The binder, a nanobody, covers a patch of an IS66 Orf2 family protein from an uncultured bacterium. The patch comprises one face of a helix, the neighbouring loops and part of a strand, and it mixes hydrophobic and charged side chains.

Target sequence: MFINESEIESIYLYKEAIDFRNGINGLSIFVERELEKNLFSRSLFVFINRNKSKLKVLYWDDNGFCLWQKRLEKSKYSWPIHMSSDKTIALTIQQFKWMLEGFNLRYWKPHEVLKYEKII

Starting nanobody: QVQLVESGGGLVQAGGSLRLSCAASRSISNISPFGWYRQAPGKQRELVADIKNDDKANYADSVKGRFTIARDNAKNTAYLQMNSLKPEDTAVYYCNAFDKSDGVRVLWGQGTQVTVSS

In silico complex, binder last:
């Protein structure tokens, strides 16, 4: 994904799986109508496939929509559905990077400082 | 595979009425929201109305008070009642929905022509 991290306003994960035959047009309409988010913000909209091996990131890049995809070849993403009761989950850039590496955000606590749980 | 089929378009005189139907090829209980878009020649496609599972409807300002969207889950169909039609309502009308039954899928119909003559 070619993007300046300092320019990212928000990162939103959709909790449920999408059909990956949806392209830019389908996903952009979905963000606008179902998620009711600003498509033209500097936000990342992150989606997962049914078996959680692939994710897509939809974002606006000044003059066009970009659709970035990553597939884990030997594992599945740990989709953090527990982190919010809303349809979407807001992530920090660091949490998003950890999720892309296959980490399970469920076990991350700021107080690893409190010692008994670790994030991979 | 779920398909959306529009019907009910045609030629009507200004001040007249039409009722558009959008039939889904299977149960619409997990297909929401339903929406109607329209596209006139040389213009961008615009959302006209949509309706969610709780029957809350939203309308474009240009059609408020004249158009009514509804759905009938027993018939797997959404309707757009268009009253007090104006020549400016002339467009191809497209049904759109989100099928959430097995991963979210965006669905479009092929469109139906509405022509309002003076």
């Amino acid at each position: 994904m070619f993007i300046n991290e300092s320019e990212i306003e928000s990162i939103y994960l959709y909790k449920e799986a999408i059909d990956f035959r949806n392209g830019i047009n389908g996903l952009s309409i979905f963000v606008e109508r179902e998620l009711e988010k600003n498509l033209f913000s500097r936000s990342l909209f992150v989606f997962i496939n049914r078996n959680k091996s692939k994710l897509k990131v939809l974002y606006w890049d000044d003059n066009g929509f970009c659709l970035w995809q990553k597939r884990l070849e030997k594992s599945k993403y740990s989709w953090p559905i527990h982190m919010s009761s809303d349809k979407t989950i807001a992530l920090t850039i660091q949490q998003f990077k950890w999720m892309l590496e296959g980490f399970n955000l469920r076990y991350w606590k700021p107080h690893e400082v409190l010692k008994y749980e670790k994030i991979i | 595979q779920v398909q959306l089929v529009e019907s009910g378009g045609g030629l009507v005189q200004a001040g007249g009425s039409l009722r558009l139907s959008c039939a889904a090829s299977r149960s619409i209980s997990n297909i929401s929201p339903f929406g109607w878009y329209r596209q006139a020649p040389g213009k961008q496609r615009e959302l006209v109305a949509d309706i969610k599972n709780d029957d809350k409807a939203n309308y474009a300002d240009s059609v408020k008070g004249r158009f009514t969207i509804a759905r009938d889950n027993a018939k797997n169909t959404a309707y757009l009642q268009m009253n007090s039609l104006k020549p400016e309502d002339t467009a191809v009308y497209y049904c759109n929905a989100f099928d959430k039954s097995d991963g979210v899928r965006v669905l479009w119909g092929q469109g139906t022509q509405v022509t309002v003559s003076s």

Numbering runs sequentially along each chain, not by an antibody scheme, and every mutation is in the binder. Structures and outcomes alike are computed: a prediction, not an assay, decides each comparison. The starting design is the first running best.

## Trial 1: F34R and D102N

Binder F34, in CDR1, only grazes target R33, while D102, in CDR3, packs against target R50 and forms a salt bridge with it. In this variant, the predicted bond with the target is weaker than in the running best. No reliable pose emerges. Adding a positive charge near one arginine and removing a negative one from another could each contribute.

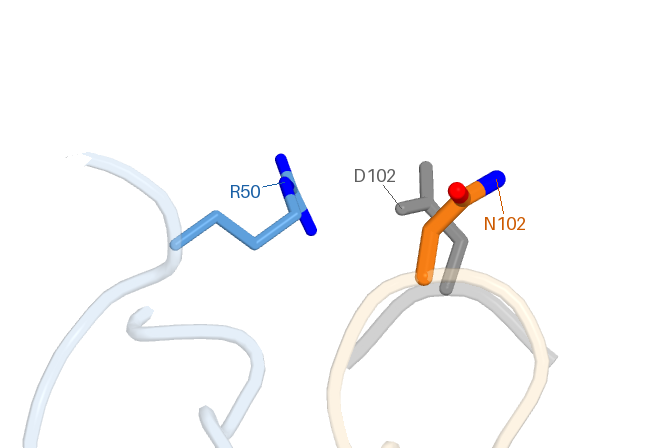
Binder D102N beside target R50, with the old side chain gray, the new one orange and target residues blue. Only one of the repeated predictions is pictured each time, with dashes for its possible hydrogen bonds; the description keeps to bonds found in a majority of the models.

## Trial 2: D102K

This mutation reverses the charge of the aspartate paired with target R50. The D102K variant is predicted to show weaker binding than the running best. Its placement is uncertain, so reliance on that salt bridge, at least in the starting design, is only a possibility.

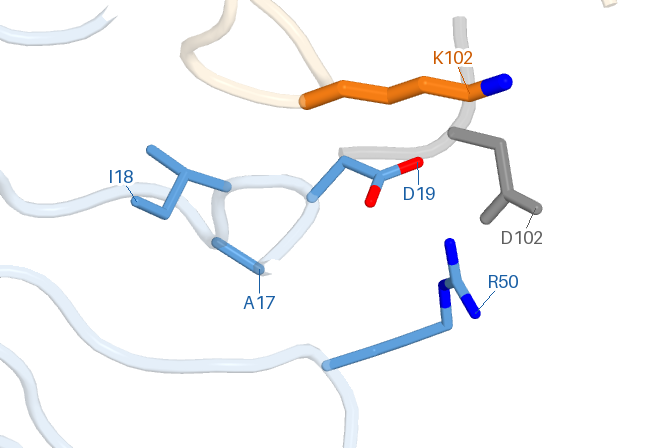
D102K laid onto the earlier design's pose, with target A17, I18, D19 and R50.

## Trial 3: D50M and D102Y

Binder D50, in CDR2, forms a salt bridge with target R33, as D102 does with target R50. Of the two designs, the better predicted binder is the running best. The variant has no dependable pose. It gives up both charge pairs, and their effects cannot be separated here.

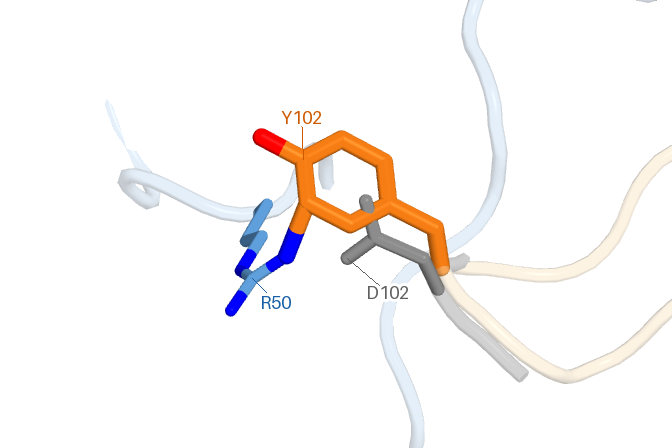
D102Y with target R50.

## Trial 4: K100N and V104R

In CDR3, K100 forms a salt bridge with target E34. Binder V104 packs against target Y14, I18 and F30, and its backbone hydrogen-bonds to target A17, D19 and N22. With K100N and V104R, the binder is expected to bind less tightly. The complex is not confidently modelled. Arginine probably suits that hydrophobic site poorly, but the lost lysine may also matter.

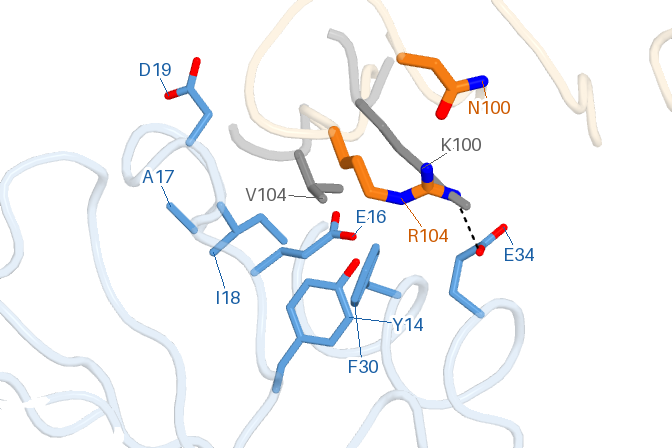
V104R and K100N with target Y14, E16, A17, I18, D19, F30 and E34.

## Trial 5: F98L

Binder F98, in CDR3, rests against I29, F30 and R33 on the target helix. The computed binding call for F98L is a loss. No trustworthy pose results, though the starting design may need the ring's broad contact to settle on the helix.

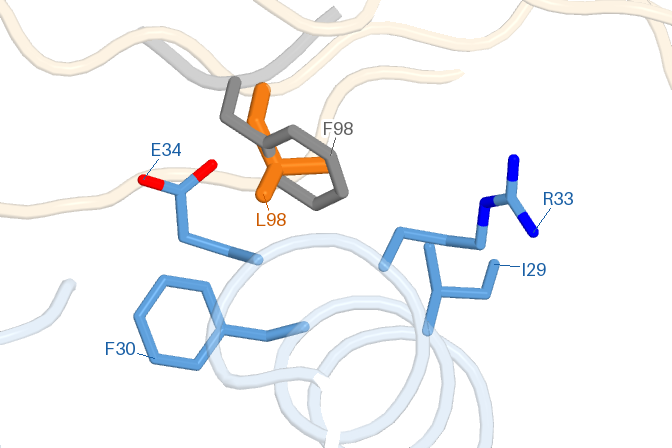
F98L with target I29, F30, R33 and E34.

## Trial 6: V104I

This adds one carbon to the valine lying against target Y14, I18 and F30. In the V104I variant, the modelled bond with the target is weaker than in the running best. The pose is unresolved. Since arginine also accompanies a loss here, the site may have little spare room.

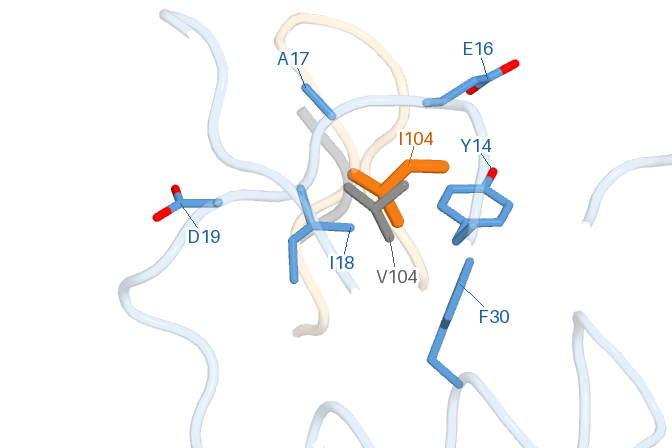
V104I with target Y14, E16, A17, I18, D19 and F30.

## Trial 7: F98I and D102P

Binder F98 covers target I29, F30 and R33, and D102 pairs with target R50. This variant is expected to show weaker binding than the running best. With no credible pose, the smaller side chain, the missing charge and proline's constraint on the loop all remain candidate causes.

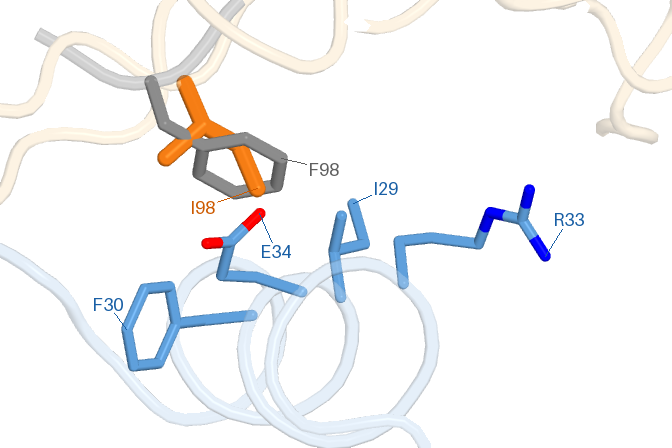
F98I with target I29, F30, R33 and E34.

## Trial 8: D102Y

Tyrosine replaces the aspartate that pairs with target R50, this time alone. Of the running best and the D102Y variant, the running best is predicted to bind better. Again there is no firm pose to explain why. D102Y is costly by itself, so trial 3 says little about D50M.

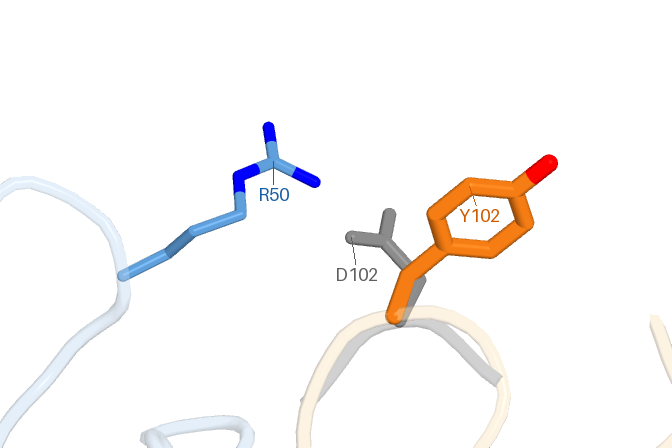
D102Y as a single mutation, with target R50.

## Trial 9: P33F and F98D

Binder P33, in CDR1, makes only slight contact with target R33 and E34, next to where F98 meets the helix. With P33F and F98D, the binder is expected to bind less tightly. The model cannot place it with confidence. Aspartate is plausibly a poor partner for target I29 and F30, and the effect of P33F is not isolated.

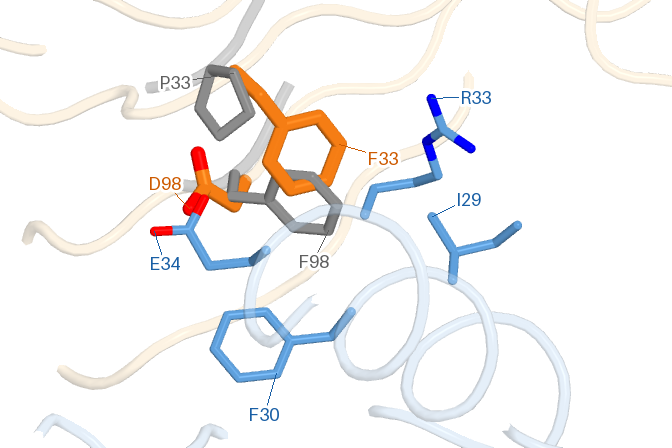
F98D and P33F with target I29, F30, R33 and E34.

## Trial 10: D50P

Binder D50 supplies the negative charge facing target R33. The computed binding call for D50P is a loss, and the starting design remains the running best. The variant lacks a convincing pose. Proline removes the charge and may also distort the binder's strand.

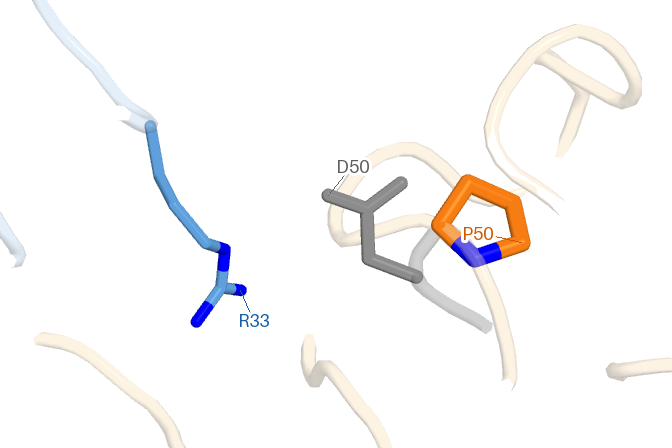
D50P laid onto the earlier design's pose, with target R33.

## Trial 11: P33I

Isoleucine replaces the proline that skims target R33 and E34. In the P33I variant, the predicted bond with the target is far stronger than in the running best. Binder I33 now packs against both residues. Binder S32 gains a hydrogen bond to target E34, F98 reaches the same glutamate, and V106 meets target I29, although binder R105 loses its salt bridge to target D19. Isoleucine likely fills a gap over the aliphatic stems of the two charged side chains. P33I is carried forward.

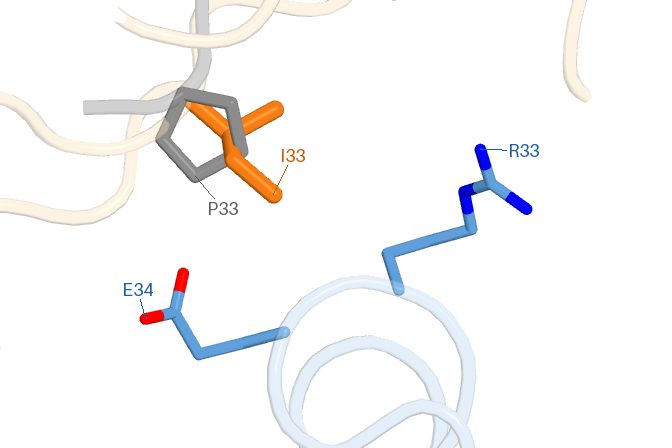
P33I with target R33 and E34.

## Trial 12: N58L and V106Y

Binder N58, in CDR2, lies against target R33. In CDR3, V106 packs on target N22, G26 and I29, with a backbone hydrogen bond to that asparagine. This variant is predicted to show weaker binding than the running best.

Binder L58 keeps its contact, and Y106 keeps all but the packing on target N22. Binder K52 gains packing and a backbone hydrogen bond at target R33, but approaches its like charge. Meanwhile binder L47 and F98 lose that arginine, and F98 also loses target E34. The bulky tyrosine may shift the binder along the helix, though neither mutation is tested alone.

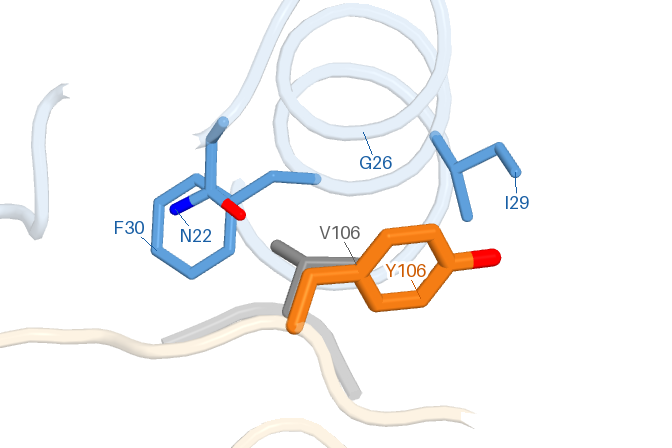
V106Y with target N22, G26, I29 and F30.

## Trial 13: N58F and D102K

Binder N58 contacts target R33, and D102 holds target R50 through a salt bridge and a backbone hydrogen bond. Of the two designs, the better predicted binder is the variant, by a wide margin. Binder F58 packs on target R33, while K102 hardly reaches target R50. An aromatic ring suits arginine's flat, charged end, which could explain the gain. D102K alone was a loss, but before P33I, so the credit stays uncertain. The salt bridge is evidently dispensable here, and both mutations are carried forward.

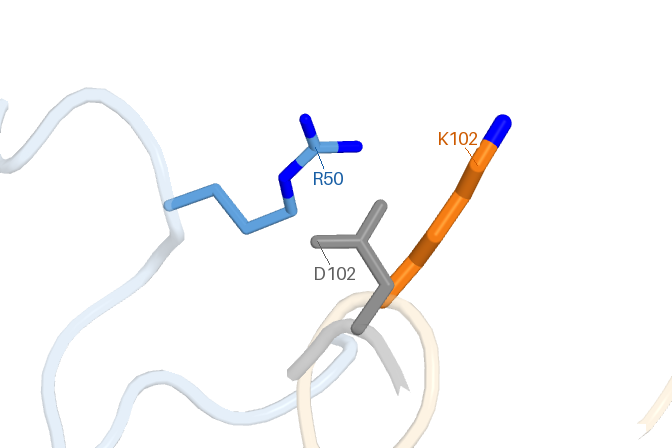
D102K with target R50.

## Trial 14: F98I

Binder F98 now spans target I29, F30, R33 and E34. With F98I, the binder is expected to bind about as tightly, and the running best stands. Binder I98 retains only target F30. Binder K100 gains packing on target E34 but loses a salt bridge to target E16, and V106 slips off target N22. Perhaps binder I33 and F58 now hold the helix well enough to make the ring less important.

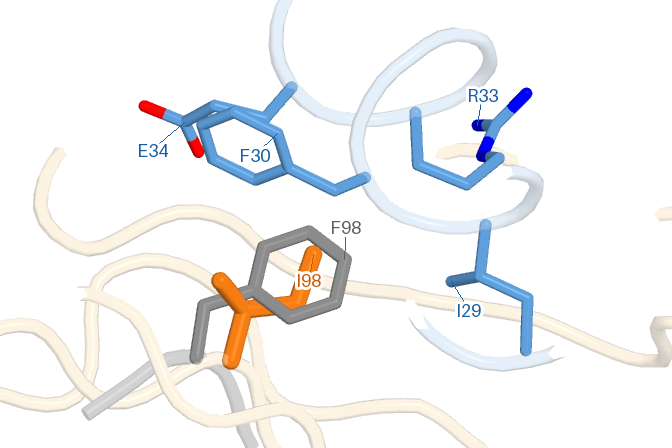
F98I with target I29, F30, R33 and E34.

## Trial 15: K52V

Binder K52, in CDR2, forms a salt bridge with target E36. The computed binding call for K52V is a large loss. No reliable pose remains. Valine is short and uncharged, which suggests that pairing with this glutamate helps anchor the binder.

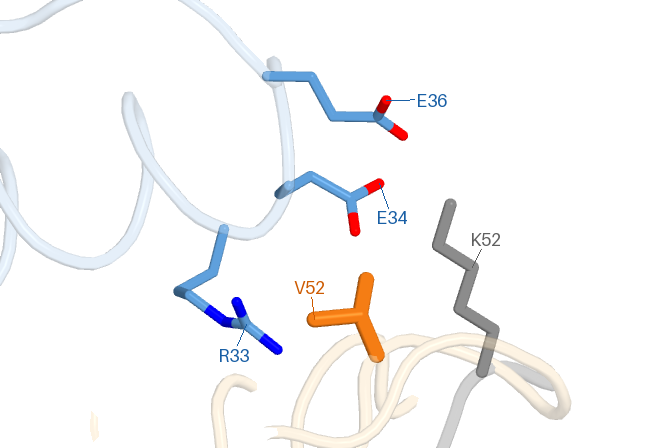
K52V with target R33, E34 and E36.

## Trial 16: S32N and F98N

Binder S32, in CDR1, hydrogen-bonds to target E34, and F98 covers target I29, F30, R33 and E34. In this variant, the predicted bond with the target is much weaker than in the running best. Both asparagines hydrogen-bond to target E34, and binder N32 also packs on it, but the ring's packing is gone. Binder Y37 gains contact with target I29 as V106 loses it. Uncovering target F30, which isoleucine still touched, is a plausible cause, although S32N may contribute.

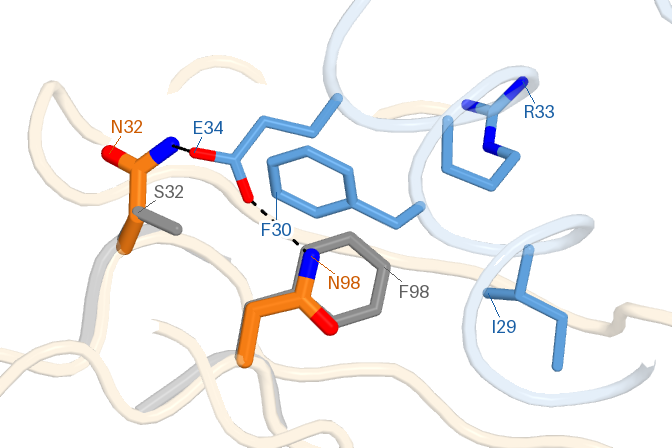
F98N and S32N with target I29, F30, R33 and E34.

## Trial 17: K102G and G103A

In CDR3, K102 only brushes target R50, and G103 sits loosely by target A17, I18, D19 and R50. This variant is predicted to show stronger binding than the running best. Binder A103 packs on target A17 and I18, G102 grazes target A17, and K100 loses its salt bridge to target E16. The new methyl group may improve the fit, while glycine may relax the turn and removes a positive charge near an arginine. Their shares are unknown, and both are carried forward.

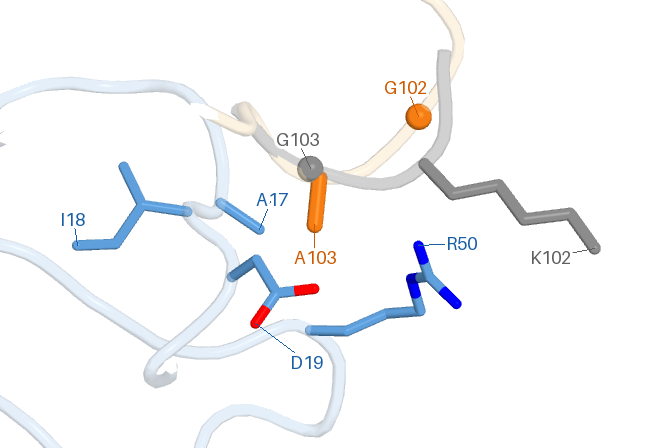
G103A and K102G with target A17, I18, D19 and R50.

## Trial 18: K52R

Arginine replaces the lysine paired with target E36. Between the running best and the K52R variant, neither is predicted to be the clearly better binder, so the lysine stays. Binder R52 keeps the salt bridge and adds a hydrogen bond to the backbone of target R33, but lies near positively charged target K87. These effects may cancel.

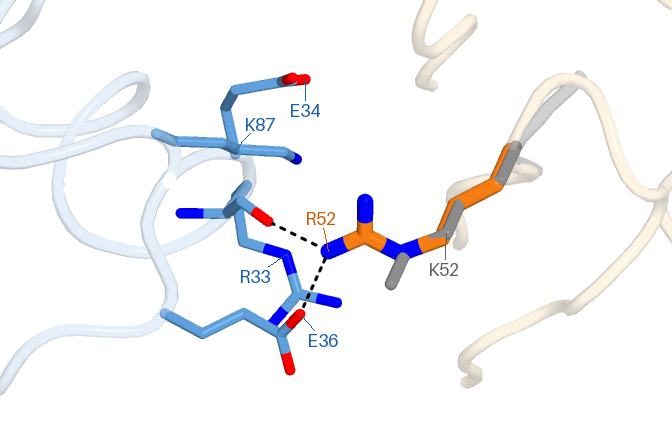
K52R with target R33, E34, E36 and K87.

## The final design

The overall best comes from trial 17 and carries P33I, N58F, D102G and G103A. Its interface is confidently modelled, and it is predicted to bind far better than the start.

Final nanobody: QVQLVESGGGLVQAGGSLRLSCAASRSISNISIFGWYRQAPGKQRELVADIKNDDKAFYADSVKGRFTIARDNAKNTAYLQMNSLKPEDTAVYYCNAFDKSGAVRVLWGQGTQVTVSS

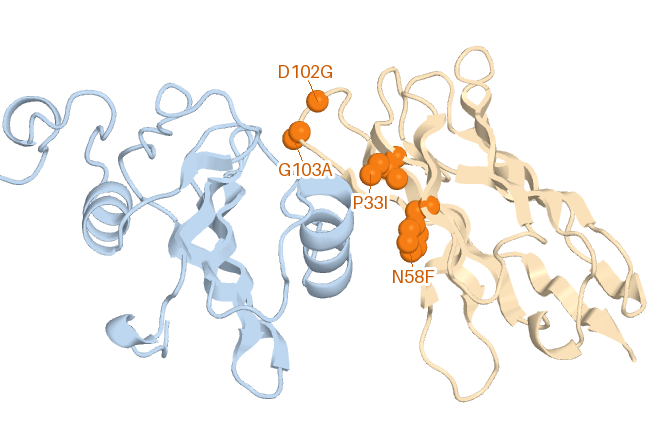
The final complex, with the target pale blue, the binder pale orange and side chains that differ from the start as orange spheres.

## What this target wants

On the helix, the predictions favor surrounding target R33 with both packing and charge: binder I33, L47 and F58 against it, and D50 pairing with it. Target E34 takes polar contacts from binder S32 and K100. Target E36 calls for a long, positive side chain at binder position 52, either lysine or arginine. Binder position 98 should keep target F30 covered with a hydrophobic group, phenylalanine or, in the improved background, isoleucine.

Along the target loop, the predictions favor compact residues: binder G102 and A103 beside target A17 and I18, V104 against target Y14, I18 and F30 with its backbone hydrogen bonds intact, and V106 over target N22, G26 and I29. A salt bridge to target R50 appears optional once the helix is well held.

The changes to avoid are valine at binder position 52, proline at 50 and enlargement at 104. Polar residues at 98 and tyrosine at 106 also look unfavorable, though they appear only in paired mutations.